The target was a bacterial DUF4258 domain-containing protein.

Target sequence: MQVTKHAKERMKERCGLNDKSSERLAKIAYEKGLRHGDLTGNLKKWVDKQYFYNRQANQVRLYGDKAYIFHNQKLITVIQIPHNLVKEVVRISKKGIGVGC

Starting nanobody, numbered sequentially: QVQLQESGGGLVQAGGSLRLSCAASGNILSSYYVGWYRQAPGKEREFVAGIYRGGTFYADSVKGRFTISRDNAKNTVYLQMNSLKPEDTAVYYCAARDPDRERSYWGQGTQVTVSS

Co-folded model of the target and the binder:
């Protein structure tokens, strides 16, 4: 899984992960995270806002309490999901989400 | 190929108003992310306001002063800018992006200059 320099910095800053663990988690999030089409309500609106701020983004995955922002299969940044919306991520995921960070 | 054309820019006194228009050559604005971005000299281009389906989105610096809207019959998106400040001086760009594909379209930009 390709991870940009910026995304590696965000993964270390927001998740405490080194480069190897960041690449592994990015792959897991890409494969298992909630997609834009899985979302409704305020959570979907919040994700739509991220597409405006991250102009190169064309895919998103919500995994744990983080949003993983991709251009195709390359992770370009990681964003903390607002606390009041994290419960909605858990509610939508019926399989139990593995620990993001 | 979609073409976007901005209009409505100009010189205005602080506290004044302008309305920018972004007209599209194709009937795509109802289904794309459509946004206004601005770039002041020596600065990075920044998000101003966006519209997607029924949702509107604003940068904190313009919230309450700017309003984005869409007229689907005219295939046009508008940015109403009120209470303008010198800090709003920039080239304003309209951009449209297909959420399902790697396609983004940009206008050529329109200059907005706010004098004190």
């Amino acid at each position: 899984m390709q991870v940009t320099k910026h995304a590696k910095e965000r993964m270390k800053e927001r998740c405490g992960l080194n480069d190897k663990s960041s690449e592994r988690l990015a792959k897991i999030a890409y494969e298992k995270g909630l997609r834009h089409g899985d979302l409704t309500g305020n959570l979907k609106k919040w994700v739509d806002k991220q597409y405006f701020y991250n102009r190169q983004a064309n895919q998103v995955r919500l995994y744990g309490d983080k949003a993983y922002i991709f251009h195709n299969q390359k992770l370009i940044t990681v964003i903390q999901i607002p606390h009041n919306l994290v419960k909605e991520v858990v509610r939508i995921s019926k399989k139990g989400i593995g620990v993001g960070c | 190929q979609v073409q976007l054309q901005e209009s409505g820019g100009g010189l205005v006194q602080a506290g004044g108003s302008l309305r920018l228009s972004c007209a599209a050559s194709g009937n795509i604005l109802s289904s794309y992310y459509v946004g206004w971005y601005r770039q002041a000299p020596g600065k990075e281009r920044e998000f101003v306001a966006g519209i997607y389906r029924g949702g509107t989105f604003y940068a904190d610096s313009v919230k309450g002063r700017f309003t984005i809207s869409r007229d689907n019959a005219k295939n046009t998106v508008y940015l109403q800018m009120n209470s303008l400040k010198p800090e709003d001086t920039a080239v304003y760009y309209c951009a449209a992006r297909d959420p399902d594909r790697e396609r983004s379209y940009w206008g050529q930009g329109t200059q907005v200059t706010v004098s004190s």

All structures and binding effects were computed, not measured.

## Variant 1

In p.Tyr52Arg + p.Phe57Trp + p.Arg97Lys, the original CDR2 aromatics had both rested on target Asp48 and Phe52, and CDR3 Arg97 had hydrogen-bonded to the target's Tyr51 and Ala57 backbone. This variant was predicted to engage the target more strongly than the starting nanobody and became the parent sequence. Arg52 formed a salt bridge with target Asp48, Trp57 retained aromatic packing, and Lys97 additionally reached the backbone of target Asn54 and Arg55. The added polar pairing probably helped, although no edit was isolated.

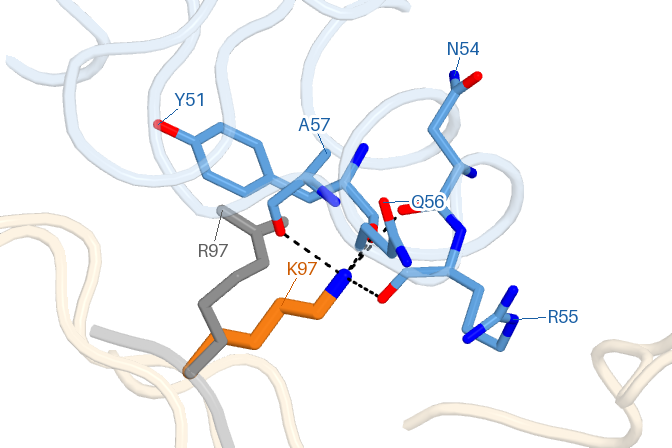
Binder p.Arg97Lys beside target Tyr51 and Asn54 to Ala57, with the old side chain gray, the new orange and the target blue. The close-ups each come from a single predicted structure, whose polar contacts are dashed; the text counts only contacts that most of the models share.

## Variant 2

The edits p.Tyr33Val + p.Gly50Thr + p.Arg52Glu + p.Glu102Thr replaced CDR1 Tyr33, which had packed against target Asp48, Tyr51 and Phe52, a glycine grazing target Phe52, and the salt-bridge partners of target Asp48, Arg35 and Arg61. Predicted binding versus the parent sequence was far weaker. No reliable pose emerged; Glu52 may have repelled target Asp48.

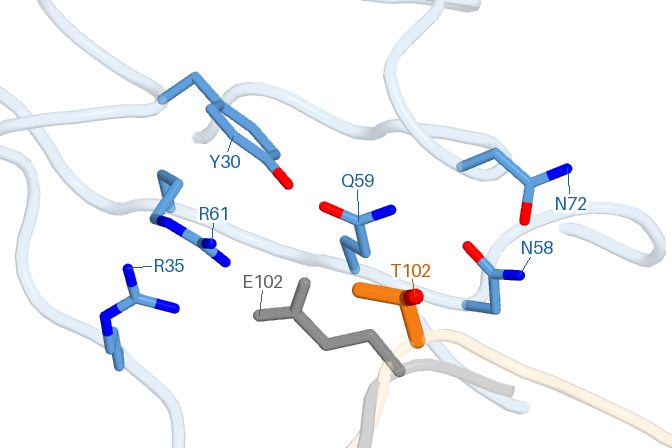
Binder p.Glu102Thr overlaid near target Arg35, Gln59 and Arg61.

## Variant 3

Before p.Tyr33Arg + p.Gly50His + p.Tyr58Trp, binder Tyr33 and Gly50 had bordered target Phe52, and the Tyr58 backbone had bonded to target Tyr53. Following these edits, the binder was expected to bind much more weakly. Its placement was uncertain, perhaps because arginine substituted poorly for a ring against the target's aromatics.

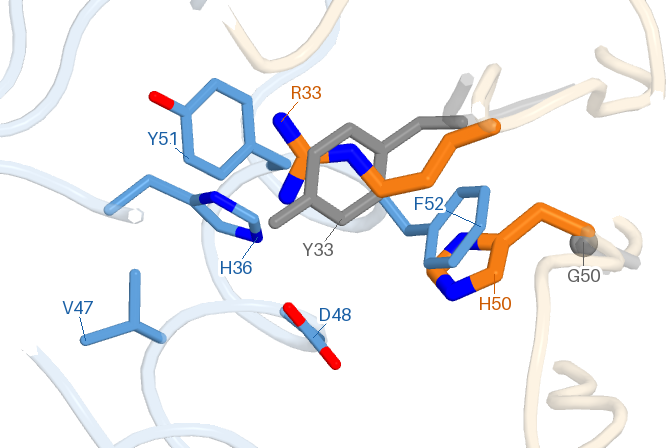
Binder p.Tyr33Arg + p.Gly50His overlaid near target Asp48, Tyr51 and Phe52.

## Variant 4

The combination p.Tyr33Ser + p.Gly50Glu + p.Arg52Ile + p.Glu102Thr altered the binder's contacts with target Asp48, Phe52, Arg35 and Arg61. It was a far worse predicted binder than the parent sequence. No dependable complex was modelled, plausibly reflecting the combined loss of ring packing and charge pairing.

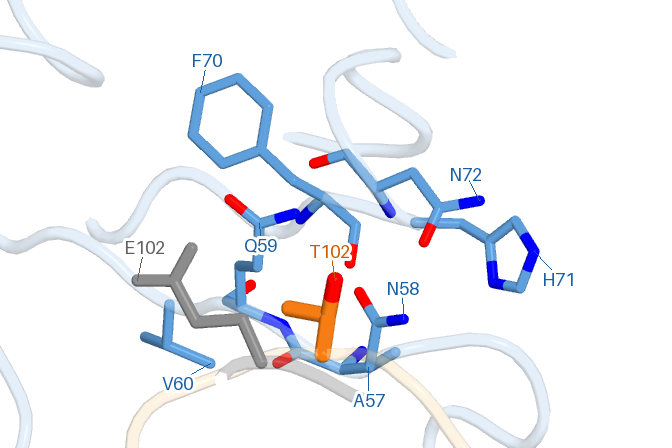
Binder p.Glu102Thr overlaid near target Asn58, Gln59 and His71.

## Variant 5

In p.Gly50Phe + p.Ile51Val + p.Arg52Tyr + p.Glu102Gln, the first two residues had only brushed target Phe52, while the others had supplied salt bridges. The variant was predicted to engage the target about as strongly as the parent sequence and was not retained. The pose shifted, Phe50 settled against target Phe52, and binder Thr56 and Trp57 bonded to target Lys45. These contacts may have offset the lost bridges.

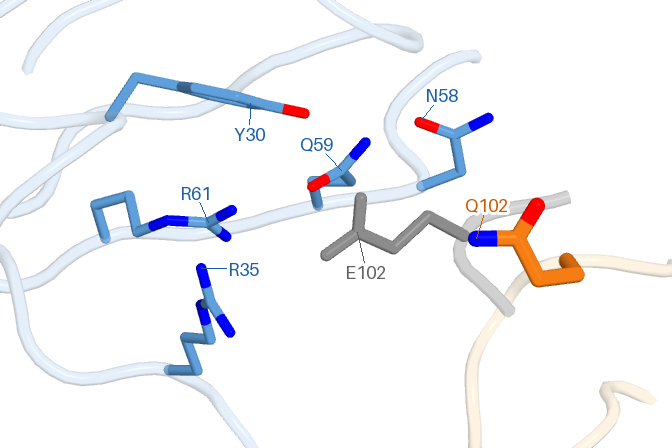
Binder p.Glu102Gln near target Arg35, Gln59 and Arg61.

## Variant 6

The edits p.Tyr33Asn + p.Val34Ala + p.Gly35Met + p.Glu102Trp changed a CDR1 stretch facing target Phe52 and the acid paired with target Arg35 and Arg61. Against the parent sequence, computed binding was far weaker. The pose was unresolved; ring loss and crowding at binder position 35 were possible causes.

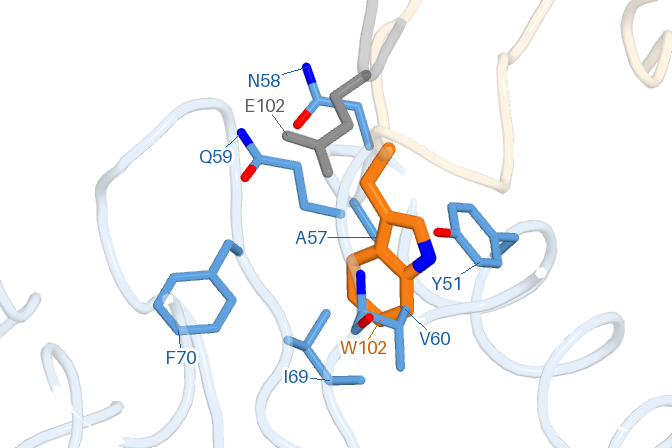
Binder p.Glu102Trp overlaid near target Tyr51, Asn58 and Gln59.

## Variant 7

Before p.Tyr33Phe + p.Val34Phe + p.Tyr58Ser + p.Ser104Glu, binder Tyr33 had hydrogen-bonded to target Asp48, and Tyr58 to target Tyr53 through its backbone; the others had made glancing contacts. Following these edits, the binder was predicted to bind more strongly and became the parent sequence. Phe33 kept the ring packing and added target His36, while Ser58 preserved the backbone bond. The ring at position 33 therefore seemed more important than its hydroxyl.

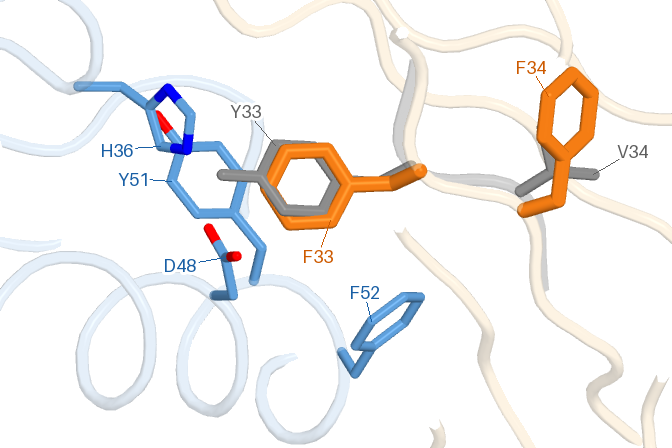
Binder p.Tyr33Phe + p.Val34Phe near target His36, Asp48, Tyr51 and Phe52.

## Variant 8

The edits p.Tyr32Phe + p.Gly54Arg + p.Arg101Lys involved binder residues without persistent target contacts. The variant was a better predicted binder than the parent sequence and replaced it. The new residues also stayed clear of the target, so contacts did not explain the gain.

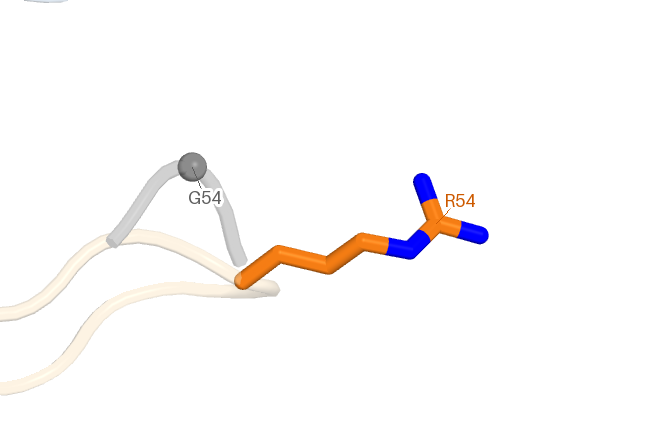
Binder p.Gly54Arg, with no target residue close enough to draw.

## Variant 9

In p.Trp57Asn + p.Lys97Val + p.Glu104Asn, binder Trp57 had covered target Asp48, Lys49, Phe52 and Tyr53, Lys97 had bonded to the target backbone, and Glu104 had been peripheral. The variant was expected to engage the target far less strongly than the parent sequence. Asn57 packed only on target Lys49, Val97 could not donate side-chain hydrogen bonds, and binder Arg52 lost its salt bridge. New bonds from Asn104 apparently failed to compensate.

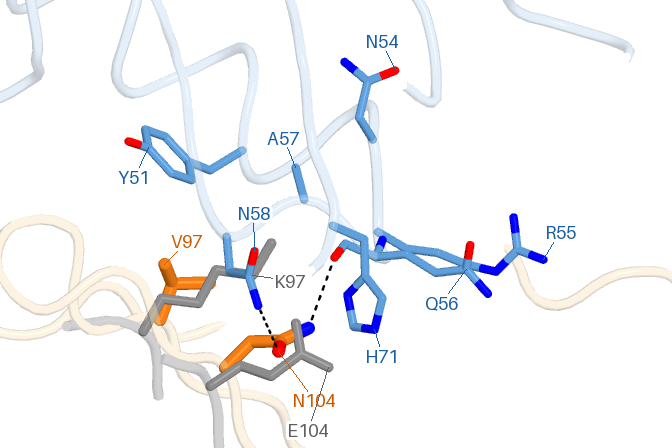
Binder p.Lys97Val + p.Glu104Asn near target Tyr51, Gln56 and Asn58.

## Variant 10

Before p.Phe34Ile + p.Gly35Asp + p.Pro99Ile, the CDR1 pair had skimmed target Phe52, and CDR3 Pro99 had leaned on target His36. Predicted binding versus the parent sequence was far weaker. In a different pose, Ile99 contacted target His36 and Tyr51, but Ile34 and Asp35 made no lasting contact. A side chain at binder position 35 may have fitted poorly.

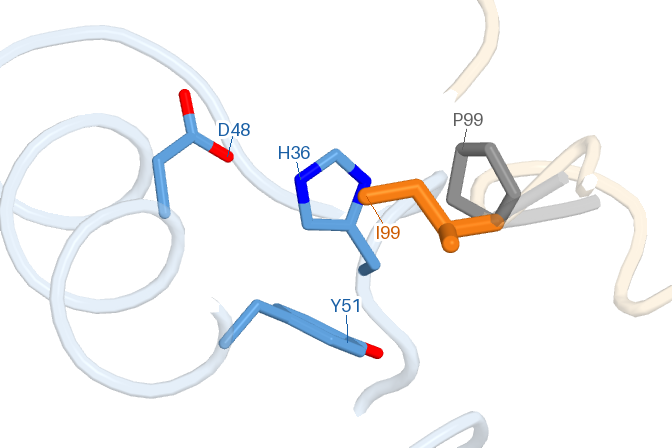
Binder p.Pro99Ile near target His36, Asp48 and Tyr51.

## Variant 11

The edits p.Ser58Thr + p.Glu102Asp + p.Arg103Gly replaced residues that had bonded to target Tyr53, bridged target Arg35 and Arg61, and grazed target Asn58, respectively. Afterwards, the binder was predicted to bind about as strongly as before, and the parent sequence was kept. The shorter Asp102 lost its bridges, but Gly103 and binder Glu104 gained hydrogen bonds around target Asn58, possibly balancing the loss.

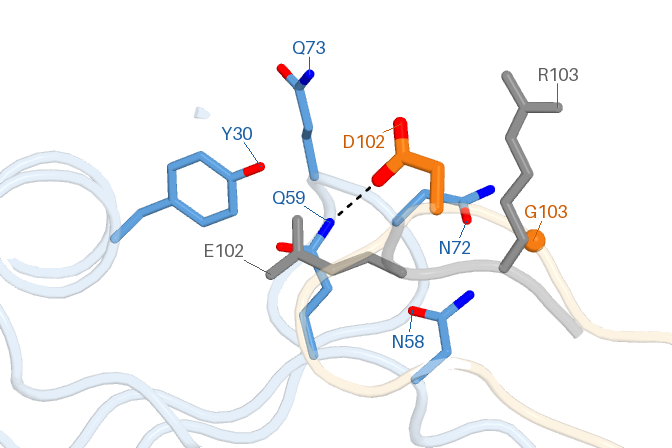
Binder p.Glu102Asp + p.Arg103Gly near target Asn58, Gln59 and Asn72.

## Variant 12

The combination p.Phe33Tyr + p.Arg52Asn + p.Lys97Ser changed the ring against target Tyr51 and Phe52, the partner of target Asp48, and the donor to the target backbone. It was a far worse predicted binder than the parent sequence. No credible pose was found. Because Tyr33 had been tolerated earlier, removing both long cationic side chains was the likelier cause.

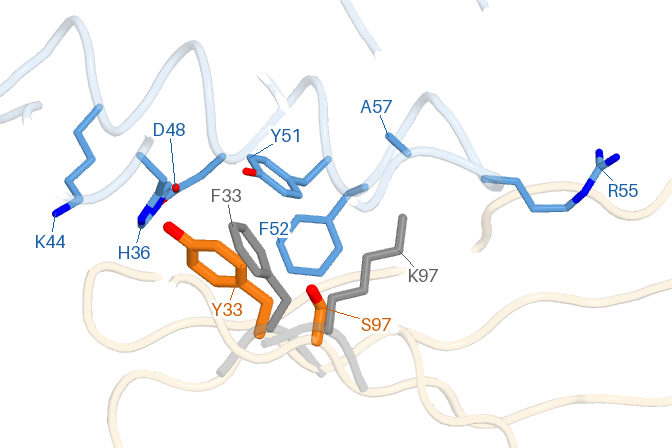
Binder p.Phe33Tyr + p.Lys97Ser overlaid near target Tyr51, Phe52 and Arg55.

## Variant 13

In p.Arg52Tyr + p.Pro99Tyr + p.Glu102Phe, the original residues had contacted target Asp48, His36, and Arg35 with Arg61, respectively. The variant was predicted to engage the target far less strongly than the parent sequence. Its position remained undefined. Tyr52 had been accommodated before, casting more suspicion on the bulky CDR3 replacements.

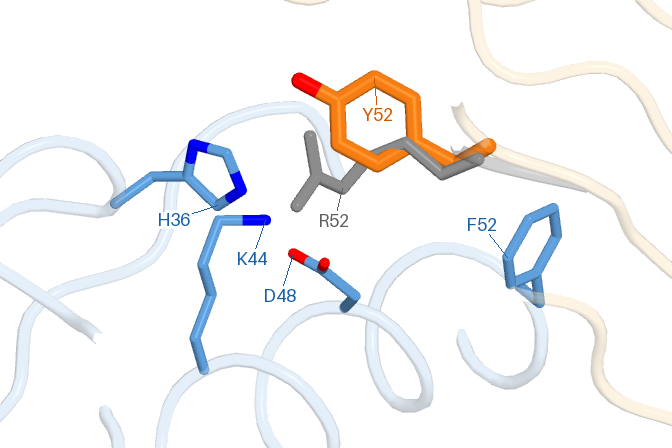
Binder p.Arg52Tyr near target His36, Lys44, Asp48 and Phe52.

## Variant 14

Before p.Phe34Asn + p.Gly35Leu + p.Lys97Trp, the CDR1 pair had lightly touched target Phe52, and Lys97 had bonded along the target's Asn54 to Ala57 loop. Relative to the parent sequence, modelled binding was far weaker. There was no trustworthy pose; tryptophan presumably could not reproduce the amine's hydrogen bonding.

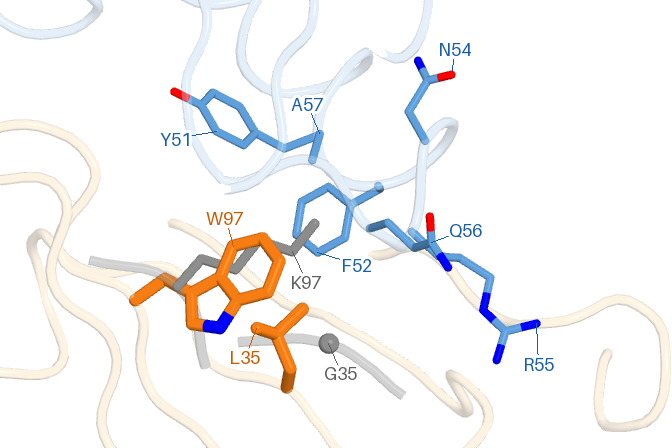
Binder p.Gly35Leu + p.Lys97Trp near target Tyr51, Phe52 and Arg55.

## Variant 15

The edits p.Phe33Pro + p.Gly50Gln + p.Glu102Tyr replaced two neighbours of target Phe52 and the acid facing target Arg35 and Arg61. Following them, the binder was expected to bind much more weakly. It could not be placed reliably, and proline may have both removed packing and distorted CDR1.

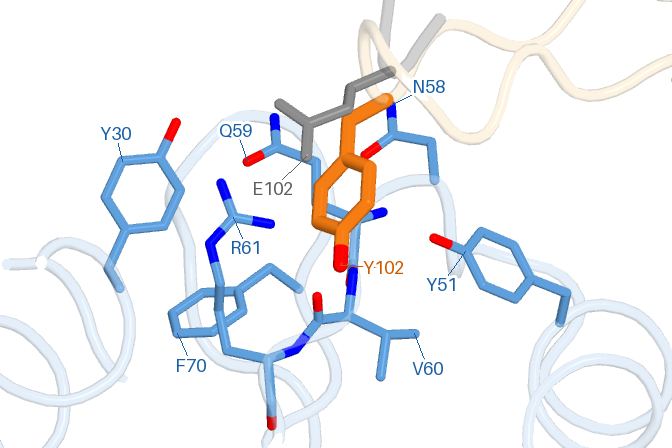
Binder p.Glu102Tyr overlaid near target Asn58, Gln59 and Arg61.

## Variant 16

In p.Phe33Trp + p.Gly50Pro + p.Arg52Gln + p.Ser58Arg, the original residues had lined the target helix at Asp48, Tyr51, Phe52 and Tyr53. The variant was a far worse predicted binder than the parent sequence. No convincing pose resulted. Pro50 may have strained the binder backbone, so Trp33 could not be judged separately.

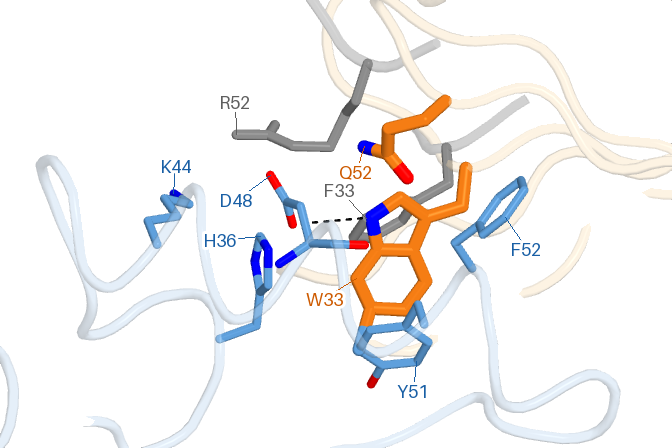
Binder p.Phe33Trp + p.Arg52Gln near target His36, Asp48 and Phe52.

## Variant 17

Before p.Ile51Leu + p.Pro99Trp + p.Glu104Asp, binder Pro99 had packed on target His36, while the others had only skirted the target. The variant was predicted to engage the target far less strongly than the parent sequence. The complex was poorly defined, and Trp99, the least conservative replacement, was the most plausible cause.

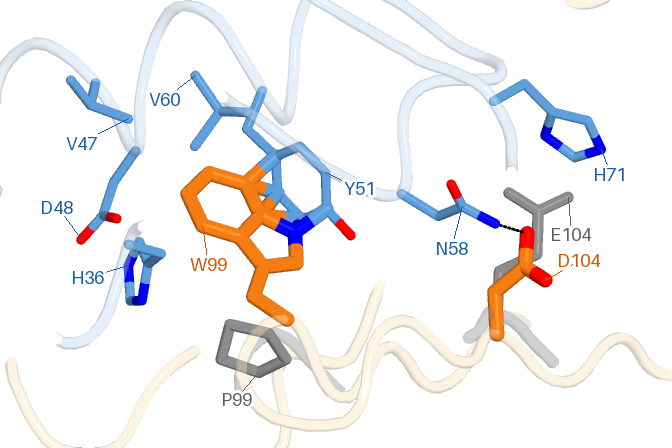
Binder p.Pro99Trp + p.Glu104Asp near target His36, Tyr51 and Asn58.

## Variant 18

The edits p.Gly35Ala + p.Ile51Thr + p.Pro99Thr changed two residues at the edge of target Phe52 and the proline against target His36. Predicted binding versus the parent sequence was weaker. Ala35 packed on target Phe52 and Thr99 on target His36 and Tyr51, but binder Trp57 lost target Tyr53, and binder Arg45 lost its bond to target Arg55. The added packing may have displaced neighbouring contacts.

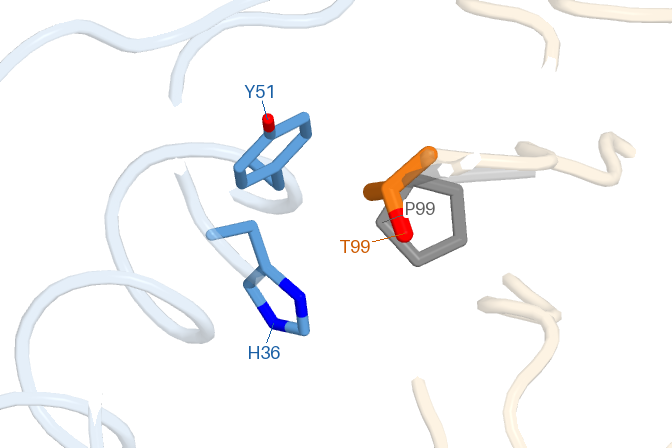
Binder p.Pro99Thr near target His36 and Tyr51.

## Final design and target preferences

Variant 8, carrying the edits of variants 1, 7 and 8, was the best design. Its interface was modelled confidently, and its predicted binding far exceeded that of the starting nanobody.

Final sequence: QVQLQESGGGLVQAGGSLRLSCAASGNILSSFFFGWYRQAPGKEREFVAGIRRRGTWSADSVKGRFTISRDNAKNTVYLQMNSLKPEDTAVYYCAAKDPDKEREYWGQGTQVTVSS

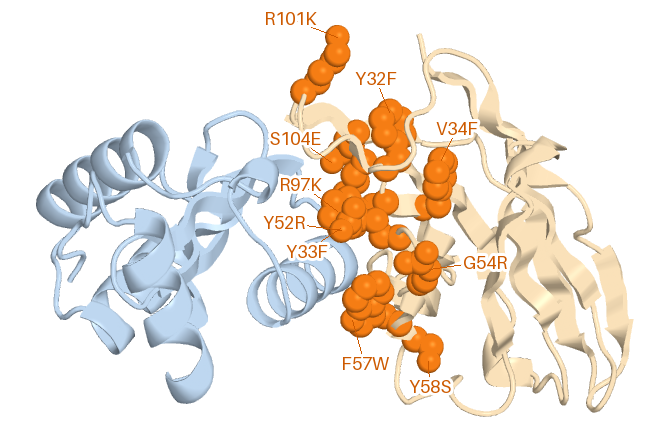
The final complex, with the target pale blue, the binder pale orange and side chains differing from the start as orange spheres.

The predictions favored aromatic packing on the target helix spanning Asp48 to Tyr53, supplied by Phe or Tyr at binder position 33, Trp or Phe at 57, and framework Phe47. Binder Tyr37, Arg45 and Trp106, which were never edited, packed against target Arg55. Lys or Arg at binder position 97 suited the backbone of target Tyr51 and the following loop. Binder Arg52 and Glu102 complemented target Asp48 and the Arg35 and Arg61 pair, although these bridges appeared replaceable when other contacts formed.

The predictions also favored keeping binder Gly35 and Pro99, since every variant altering either fared worse. They disfavored non-aromatic residues at binder positions 33 and 57, uncharged residues at 97, and aromatics at 99 or 102. Because all edits were made in groups, these preferences remained inferences about individual positions.